Mutating a minibinder against a TraR/DksA family regulator

The target is a TraR/DksA family transcriptional regulator from Rhodothalassium salexigens.

Target sequence: MSRKLDLARFEELLMRMKSEIEADHTASAESRETVELDQSRVGRLSRMDALAAQAMSSAVAERRRTALRRIEAALARIDEGEFGYCLHCGDPIDVRRLDLDPATPLCVTCSRDHDGSSR

Starting binder: QLFESFEEAVNSFENLFNSFIDDVFEYIEEGGPSEEERKEFLEEMEEELKERFEEFLEEARELGGPYAVFFFANLEKEFLRKFEKFKEIFEQ

In silico complex, binder last:
């Protein structure tokens, strides 16, 4: 018996996640300025604190780019007929795991092993 | 250097959350709490997650002072919202 996933629902979810991140990215250009202004509300910051704030803003941007790449890869897997299967072991990914994060490429077992043996 | 140390801290914080989610998910998948006990179990897991975040926030203050604490507190809010969604998925 073949596995049945509601691919249209997951594609819609992934597209909405993408749109939200892209809207957040546009607001993030303004938010980077706003975050810097919000940081000044915690008191006067040293020059080292200002450099940390800039590094933190860059880290946020990198996290956003990574999330978009994961979403694009998941959409491609839907197009290729490979969505819902672990990229490492080929086993079906639990639908509840996909409901939480439709962009996940790995089942929970491989995700834990990958984290532990990542280089 | 501050930049490398901060990036490592961000990665560690994300890994803490992701590993926690994976552990809880795997436990439930392996037949963990009964459906009747699942809501209480997930609430206990949320409290444990908050405690781990609090420990991390103490370290963040030493790393980058109040600015780092502010940044990681906002990430904590993001991750707790994700955990709320996680709870909803399993309480159906």
């Amino acid at each position: 018996m073949s596995r049945k996933l509601d691919l249209a629902r997951f594609e819609e979810l992934l597209m909405r996640m993408k749109s939200e991140i892209e809207a957040d990215h546009t607001a993030s250009a303004e938010s980077r300025e706003t975050v810097e202004l919000d940081q000044s509300r915690v008191g006067r910051l040293s020059r080292m604190d200002a450099l940390a704030a800039q590094a933190m803003s860059s880290a946020v941007a990198e996290r956003r780019r990574t999330a978009l790449r994961r979403i694009e890869a998941a959409l491609a897997r839907i197009d290729e007929g490979e969505f819902g299967y672990c990229l490492h072991c080929g086993d079906p990914i639990d639908v509840r795991r996909l409901d939480l994060d439709p962009a996940t490429p790995l089942c929970v077992t491989c995700s834990r092993d990958h984290d532990g043996s990542s280089r | 250097q501050l930049f490398e140390s901060f990036e490592e801290a961000v990665n560690s914080f994300e890994n803490l959350f992701n590993s926690f989610i994976d552990d809880v998910f795997e436990y439930i998948e392996e037949g963990g709490p009964s459906e009747e006990e699942r809501k209480e179990f997930l609430e206990e897991m949320e409290e444990e997650l908050k405690e781990r975040f609090e420990e991390f926030l103490e370290e963040a203050r030493e790393l980058g002072g109040p600015y780092a604490v502010f940044f990681f507190a906002n990430l904590e809010k993001e991750f707790l919202r994700k955990f709320e969604k996680f709870k909803e998925i399993f309480e159906q």

All structures and binding effects here come from computation, not measurement.

Step 1 is Asp22→Pro, and with it the binder is predicted to fall far short of the starting design, our first parent. In the binder's first helix, Asp22 forms a salt bridge with target Arg97, hydrogen-bonds to Ser111 and rests against Val108 and Arg112. With proline, no reliable complex emerges, probably because it both removes the acid and strains the helix.

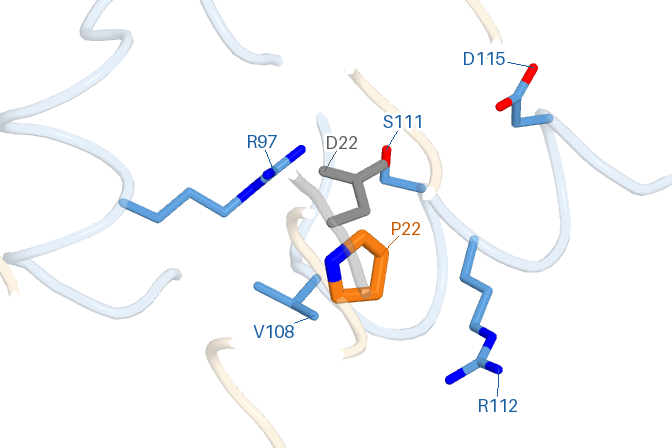
Asp22→Pro, with the old side chain gray, the new one orange, and target Arg97, Val108, Ser111 and Arg112 blue. Here and below, any dashes link polar atoms that lie close in one sampled model; the text counts only contacts that most of the models share.

In step 2, Phe6→Tyr + Phe71→Trp, predicted binding drops sharply. Binder Phe6, in the first helix, lies against target Ala55 and Met56, while binder Phe71, in the third, meets Met56 and Val60. The variant cannot be placed with confidence. This greasy patch may reject extra polarity or bulk, though either mutation could be responsible.

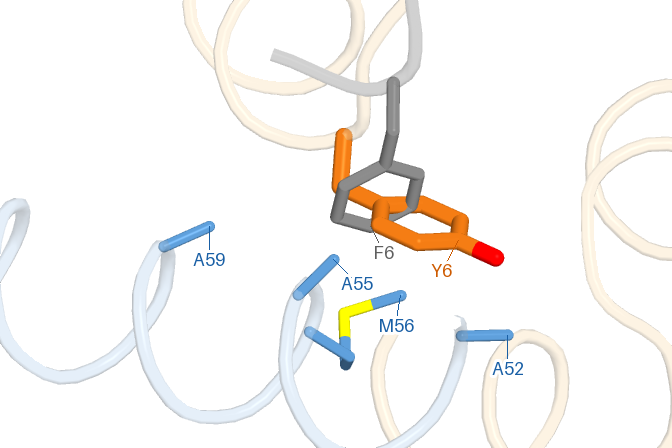
Phe6→Tyr beside target Ala52, Ala55, Met56 and Ala59.

If Glu26→His is made, as in step 3, the binder is expected to bind far better. This first-helix position still touches target Val108 and Arg112, but its salt bridge to Arg112 becomes a hydrogen bond. Binder Asp22 and Asp23 already surround that arginine, so shedding an acid may ease charge crowding. This variant becomes the parent.

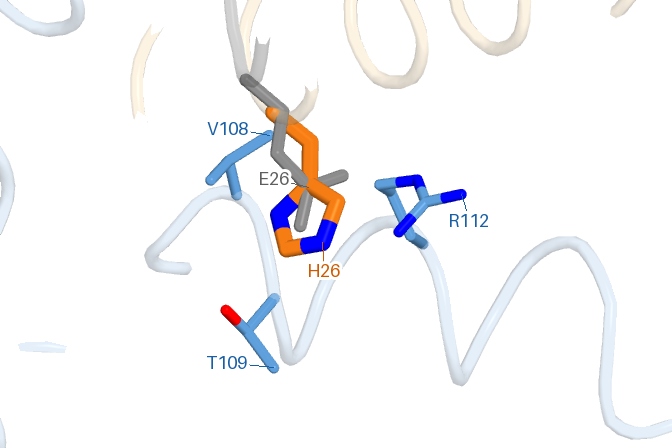
Glu26→His beside target Val108, Thr109 and Arg112.

With Asp22→Asn + Phe70→Tyr in step 4, the modelled binder greatly underperforms the parent. Asn22 hydrogen-bonds to target Arg97 and Ser111, but loses the salt bridge and the Val108 contact. Binder position 70, in the third helix, makes no lasting contact either way, so the missing charge is the likelier, though unproven, cause.

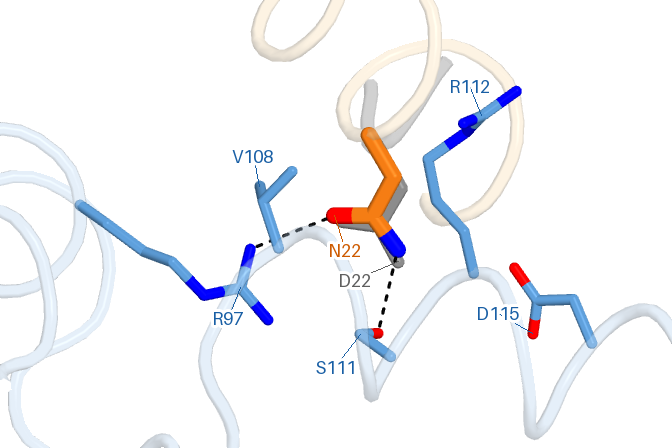
Asp22→Asn among target Arg97, Val108, Ser111 and Arg112.

Given Glu78→Arg in step 5, computed binding falls steeply. Glu78, in the binder's third helix, forms a salt bridge with target Arg63. The mutation would set one positive charge against another, which may be why no convincing bound structure remains.

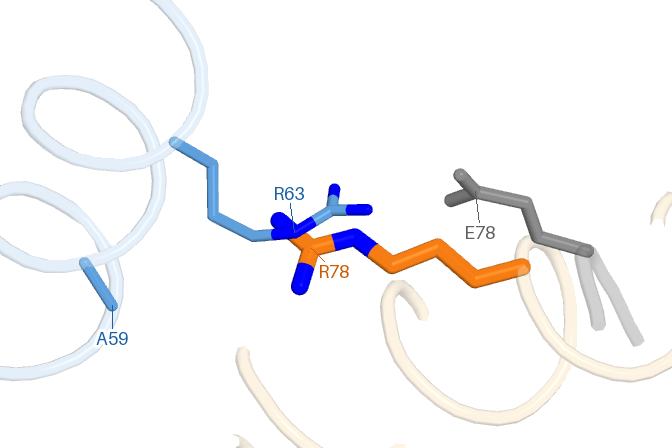
Glu78→Arg overlaid on the earlier pose, with target Ala59 and Arg63.

Step 6 makes Glu29→Trp, and the binder is expected to bind much worse. Glu29, late in the binder's first helix, sits near the similarly charged target Asp94. Tryptophan removes that repulsion, yet leaves the binding mode uncertain. Its ring may simply be too large here.

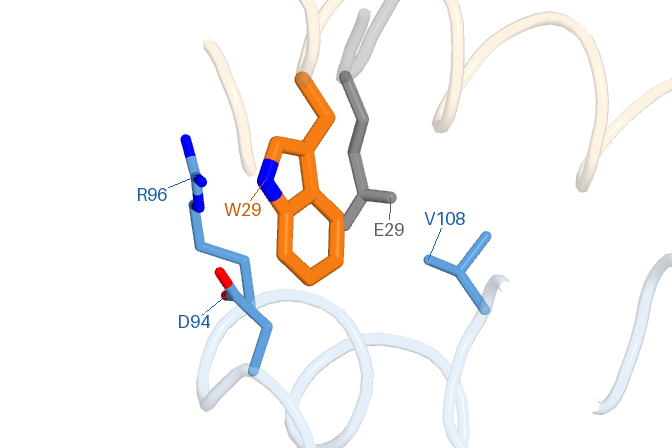
Glu29→Trp near target Asp94, Arg96 and Val108.

With Phe86→Ala in step 7, the binder is predicted to trail the parent badly. This third-helix position still touches target Leu100. Elsewhere, binder Ile21 reaches target Leu100 and binder Tyr67 reaches target Leu45, while binder Phe25 loses target Asp94. The gains apparently cannot replace a large ring covering the leucine.

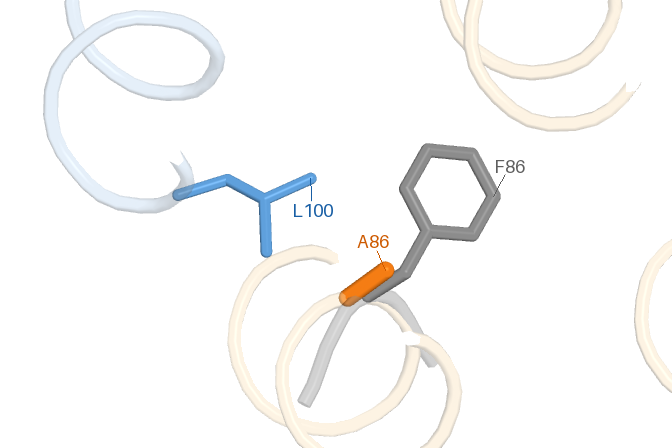
Phe86→Ala next to target Leu100.

In step 8, Glu29→Val + Glu47→Lys, predicted binding rises. Val29 only grazes target Asp94 and Arg96, binder position 47 in the second helix makes no lasting contact before or after, and binder Tyr67 loses target Ala53. Valine plausibly relieves the repulsion without tryptophan's bulk, although Lys47 may contribute too. Both mutations join His26 in the new parent.

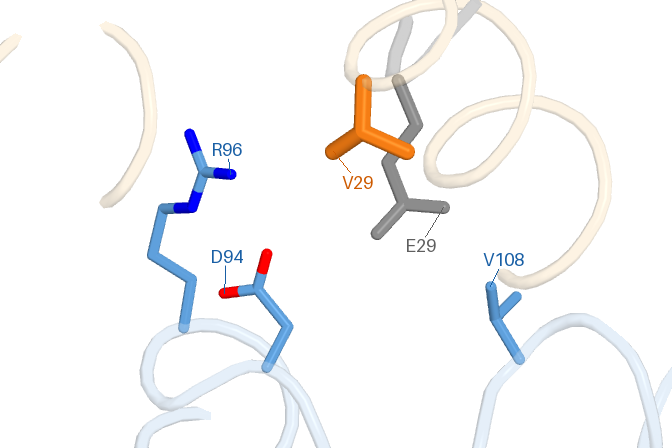
Glu29→Val near target Asp94, Arg96 and Val108.

If Leu2→Met + Asn74→Met is made, in step 9, the binder is expected to bind about equally well, so the parent stays. Near the binder's N-terminus, position 2 trades a faint touch on target Met48 for packing against Ala52. Binder position 74, in the third helix, engages the target in neither form.

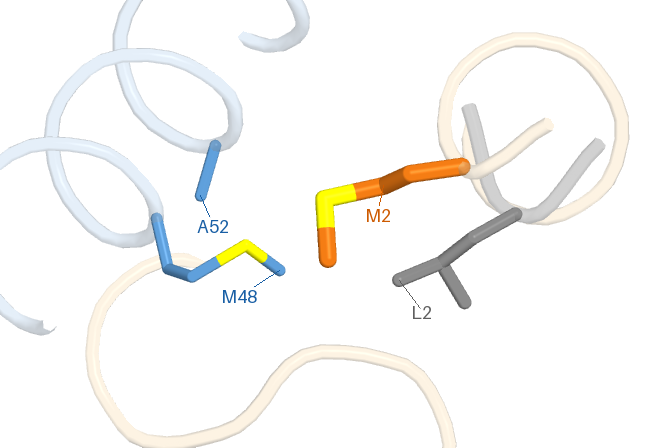
Leu2→Met with target Met48 and Ala52.

With Leu2→Met + Asn18→Thr in step 10, the modelled binder roughly matches the parent, and neither mutation is kept. This time Met2 finds no stable partner, suggesting that its earlier packing is marginal. In the first helix, Thr18 brushes target Asp115, where asparagine has no persistent contact.

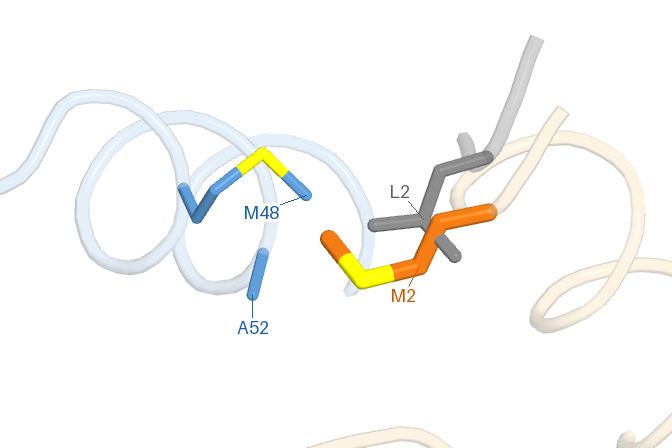
Leu2→Met alongside target Met48 and Ala52.

Given Glu4→Asp + Phe70→Ala in step 11, computed binding stays about level and the parent stands. Binder position 4, in the first helix, remains off the interface. Ala70 gives up a light touch on target Met56, while binder Leu2 settles against target Ala52. The Phe70 ring looks dispensable.

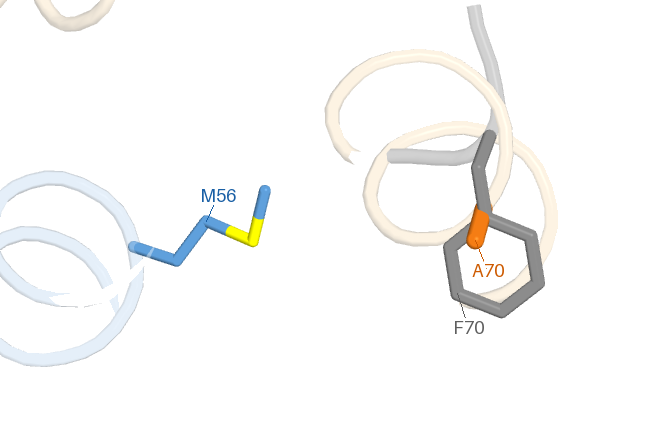
Phe70→Ala next to target Met56.

Step 12 makes Glu7→Arg, and the binder is predicted to bind about as well as before. Neither side chain at this first-helix position holds a contact with the target, which probably explains why reversing the charge matters so little. The parent keeps Glu7.

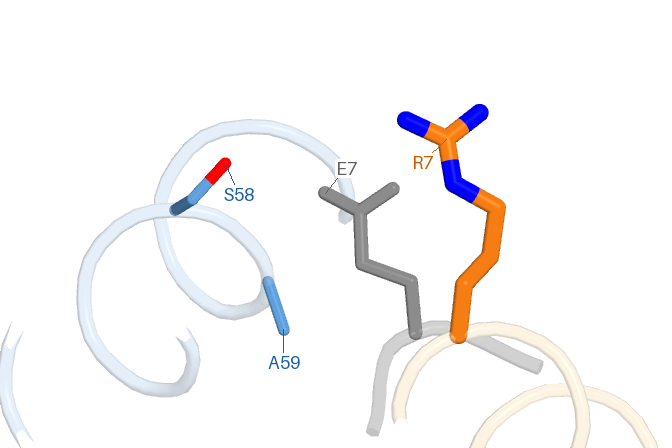
Glu7→Arg with target Ser58 and Ala59.

With Asp22→Glu in step 13, the binder is predicted to lag far behind the parent. Glutamate retains the salt bridge to target Arg97, the hydrogen bond to Ser111 and the packing against Val108 and Arg112. The contacts don't explain the loss, though the longer side chain may fit only under strain.

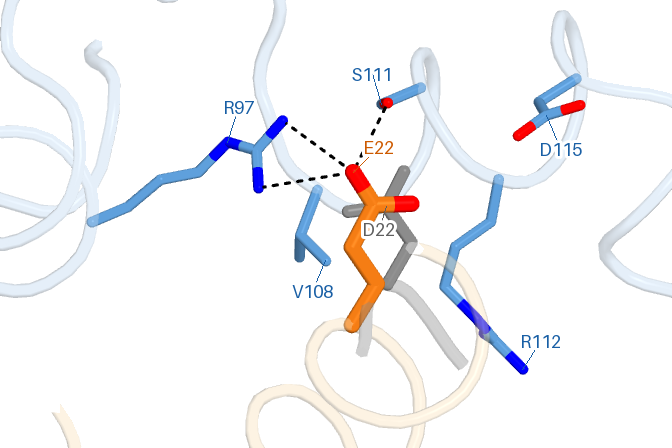
Asp22→Glu among target Arg97, Val108, Ser111 and Arg112.

In step 14, Ser19→Asp, modelled binding holds roughly steady. This first-helix position exchanges a hydrogen bond to target Asp115 for a salt bridge to target Arg119, and binder Asp22 is no longer close to the like-charged Asp115. The trade seems to even out, and it is not carried forward.

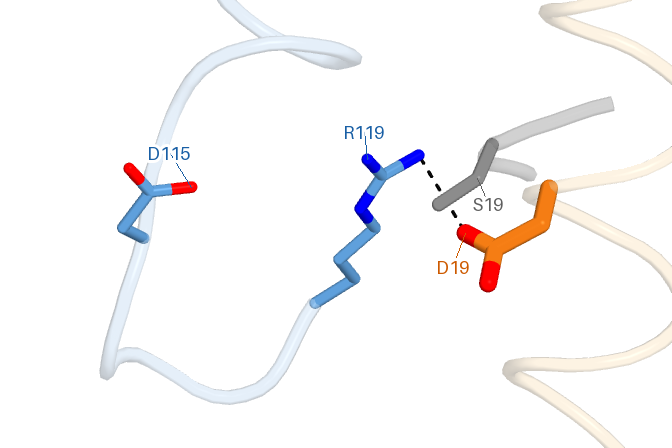
Ser19→Asp with target Asp115 and Arg119.

If Leu2→Met + His26→Gln is made, in step 15, the binder is expected to bind about equally well, leaving the parent unchanged. Met2 again lacks a lasting contact. Gln26 leans on target Arg112 but loses histidine's hydrogen bond and its contact with target Val108. This hints that step 3 owes more to removing glutamate than to adding histidine.

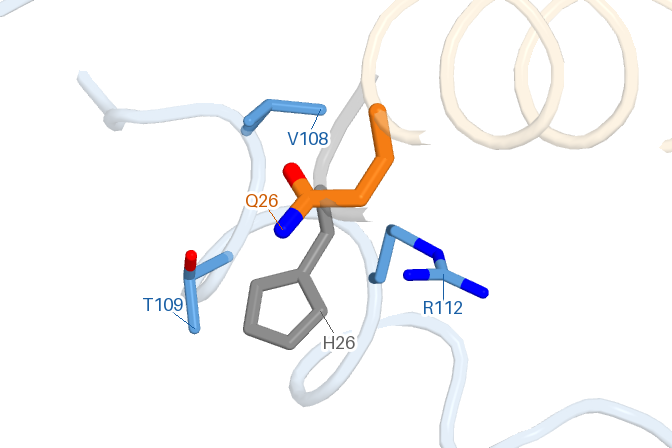
His26→Gln beside target Val108, Thr109 and Arg112.

With Asp23→Ala + Val29→Lys in step 16, the modelled binder falls far below the parent and has no dependable placement. Alanine removes the first helix's salt bridge from Asp23 to target Arg112. Lysine could suit target Asp94 but repel Arg96, both of which valine only skims. The two mutations' effects cannot be separated.

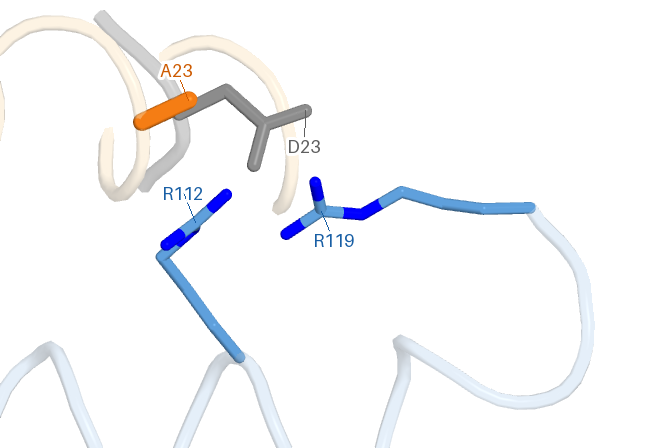
Asp23→Ala overlaid on the earlier pose, with target Arg112 and Arg119.

Given Glu78→Trp + Ile89→Met in step 17, predicted binding plunges, and no trustworthy complex forms. Tryptophan cannot keep the salt bridge to target Arg63. Methionine replaces a branched side chain, late in the third helix, that nestles against target Arg96, Asp99 and Leu100. Either change could do the damage.

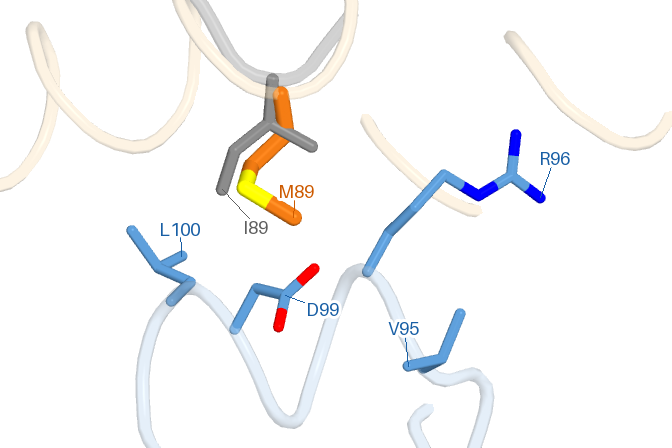
Ile89→Met overlaid on the earlier pose, with target Val95, Arg96, Asp99 and Leu100.

Step 18 makes Ile89→Asn, and the binder is expected to bind far worse. Asn89 loses target Arg96 and only just reaches Asp99 and Leu100, while binder Lys85 also slips off Leu100. A small polar amide seems a poor substitute for isoleucine's hydrophobic surface.

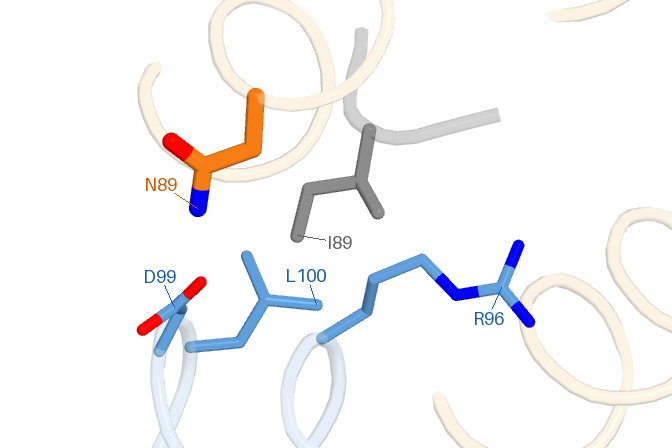
Ile89→Asn beside target Arg96, Asp99 and Leu100.

With Asp22→Phe + Lys85→Arg in step 19, the binder is predicted to underperform the parent by a wide margin, with no clear binding mode. Phenylalanine cannot reproduce aspartate's polar bonds to target Arg97 and Ser111. Earlier steps make it the main suspect, but replacing third-helix Lys85, which rests on target Leu100, may also hurt.

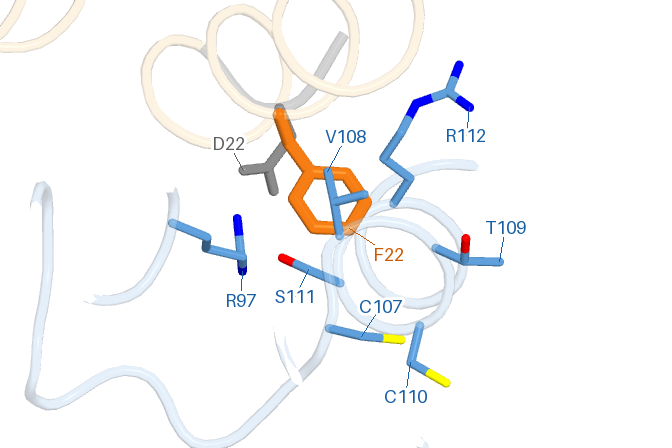
Asp22→Phe overlaid on the earlier pose, with target Arg97, Val108, Ser111 and Arg112.

The best design is the parent from step 8, carrying Glu26→His + Glu29→Val + Glu47→Lys. It is predicted to bind far better than the start, with a confidently modelled interface.

Final binder: QLFESFEEAVNSFENLFNSFIDDVFHYIVEGGPSEEERKEFLEEMEKELKERFEEFLEEARELGGPYAVFFFANLEKEFLRKFEKFKEIFEQ

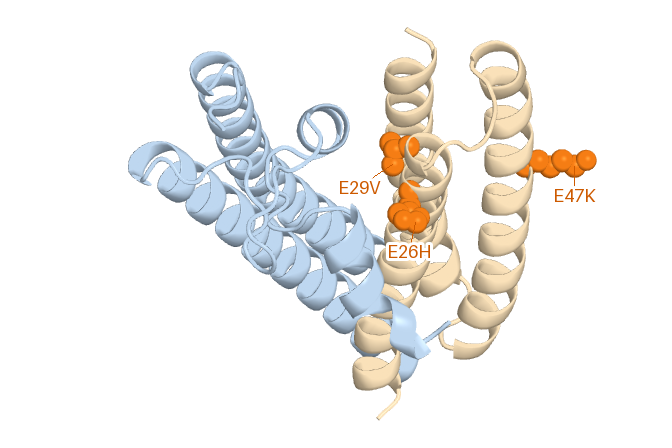
The final complex, with the target pale blue, the binder pale orange and the mutated side chains as orange spheres.

For this target, the predictions favor acids placed precisely against its arginines. Binder Asp22 pairs with target Arg97, and every variant replacing it fares much worse, even with glutamate. Binder Glu14 and Glu78 pair with target Arg63, and binder Asp23 with target Arg112, though Glu14 is untested and Asp23 is never mutated alone. Acid is not welcome everywhere: binder position 26 does better with histidine or glutamine, and position 29, near target Asp94, seems to prefer something small and uncharged.

The predictions also favor substantial hydrophobic side chains at binder Phe86 and Ile89, around target Leu100. The binder's Phe3, Phe6, Tyr67 and Phe71 cover the target helix around Ala52, Ala55 and Met56, and its Phe25 and Phe90 flank target Arg96, although their individual contributions are not isolated. The mutations tried at binder positions 2, 4, 7, 18, 19 and 74 make little predicted difference. The changes to avoid are replacing Asp22, reversing the charge at 78, adding a bulky ring at 29, shrinking 86 and making 89 polar.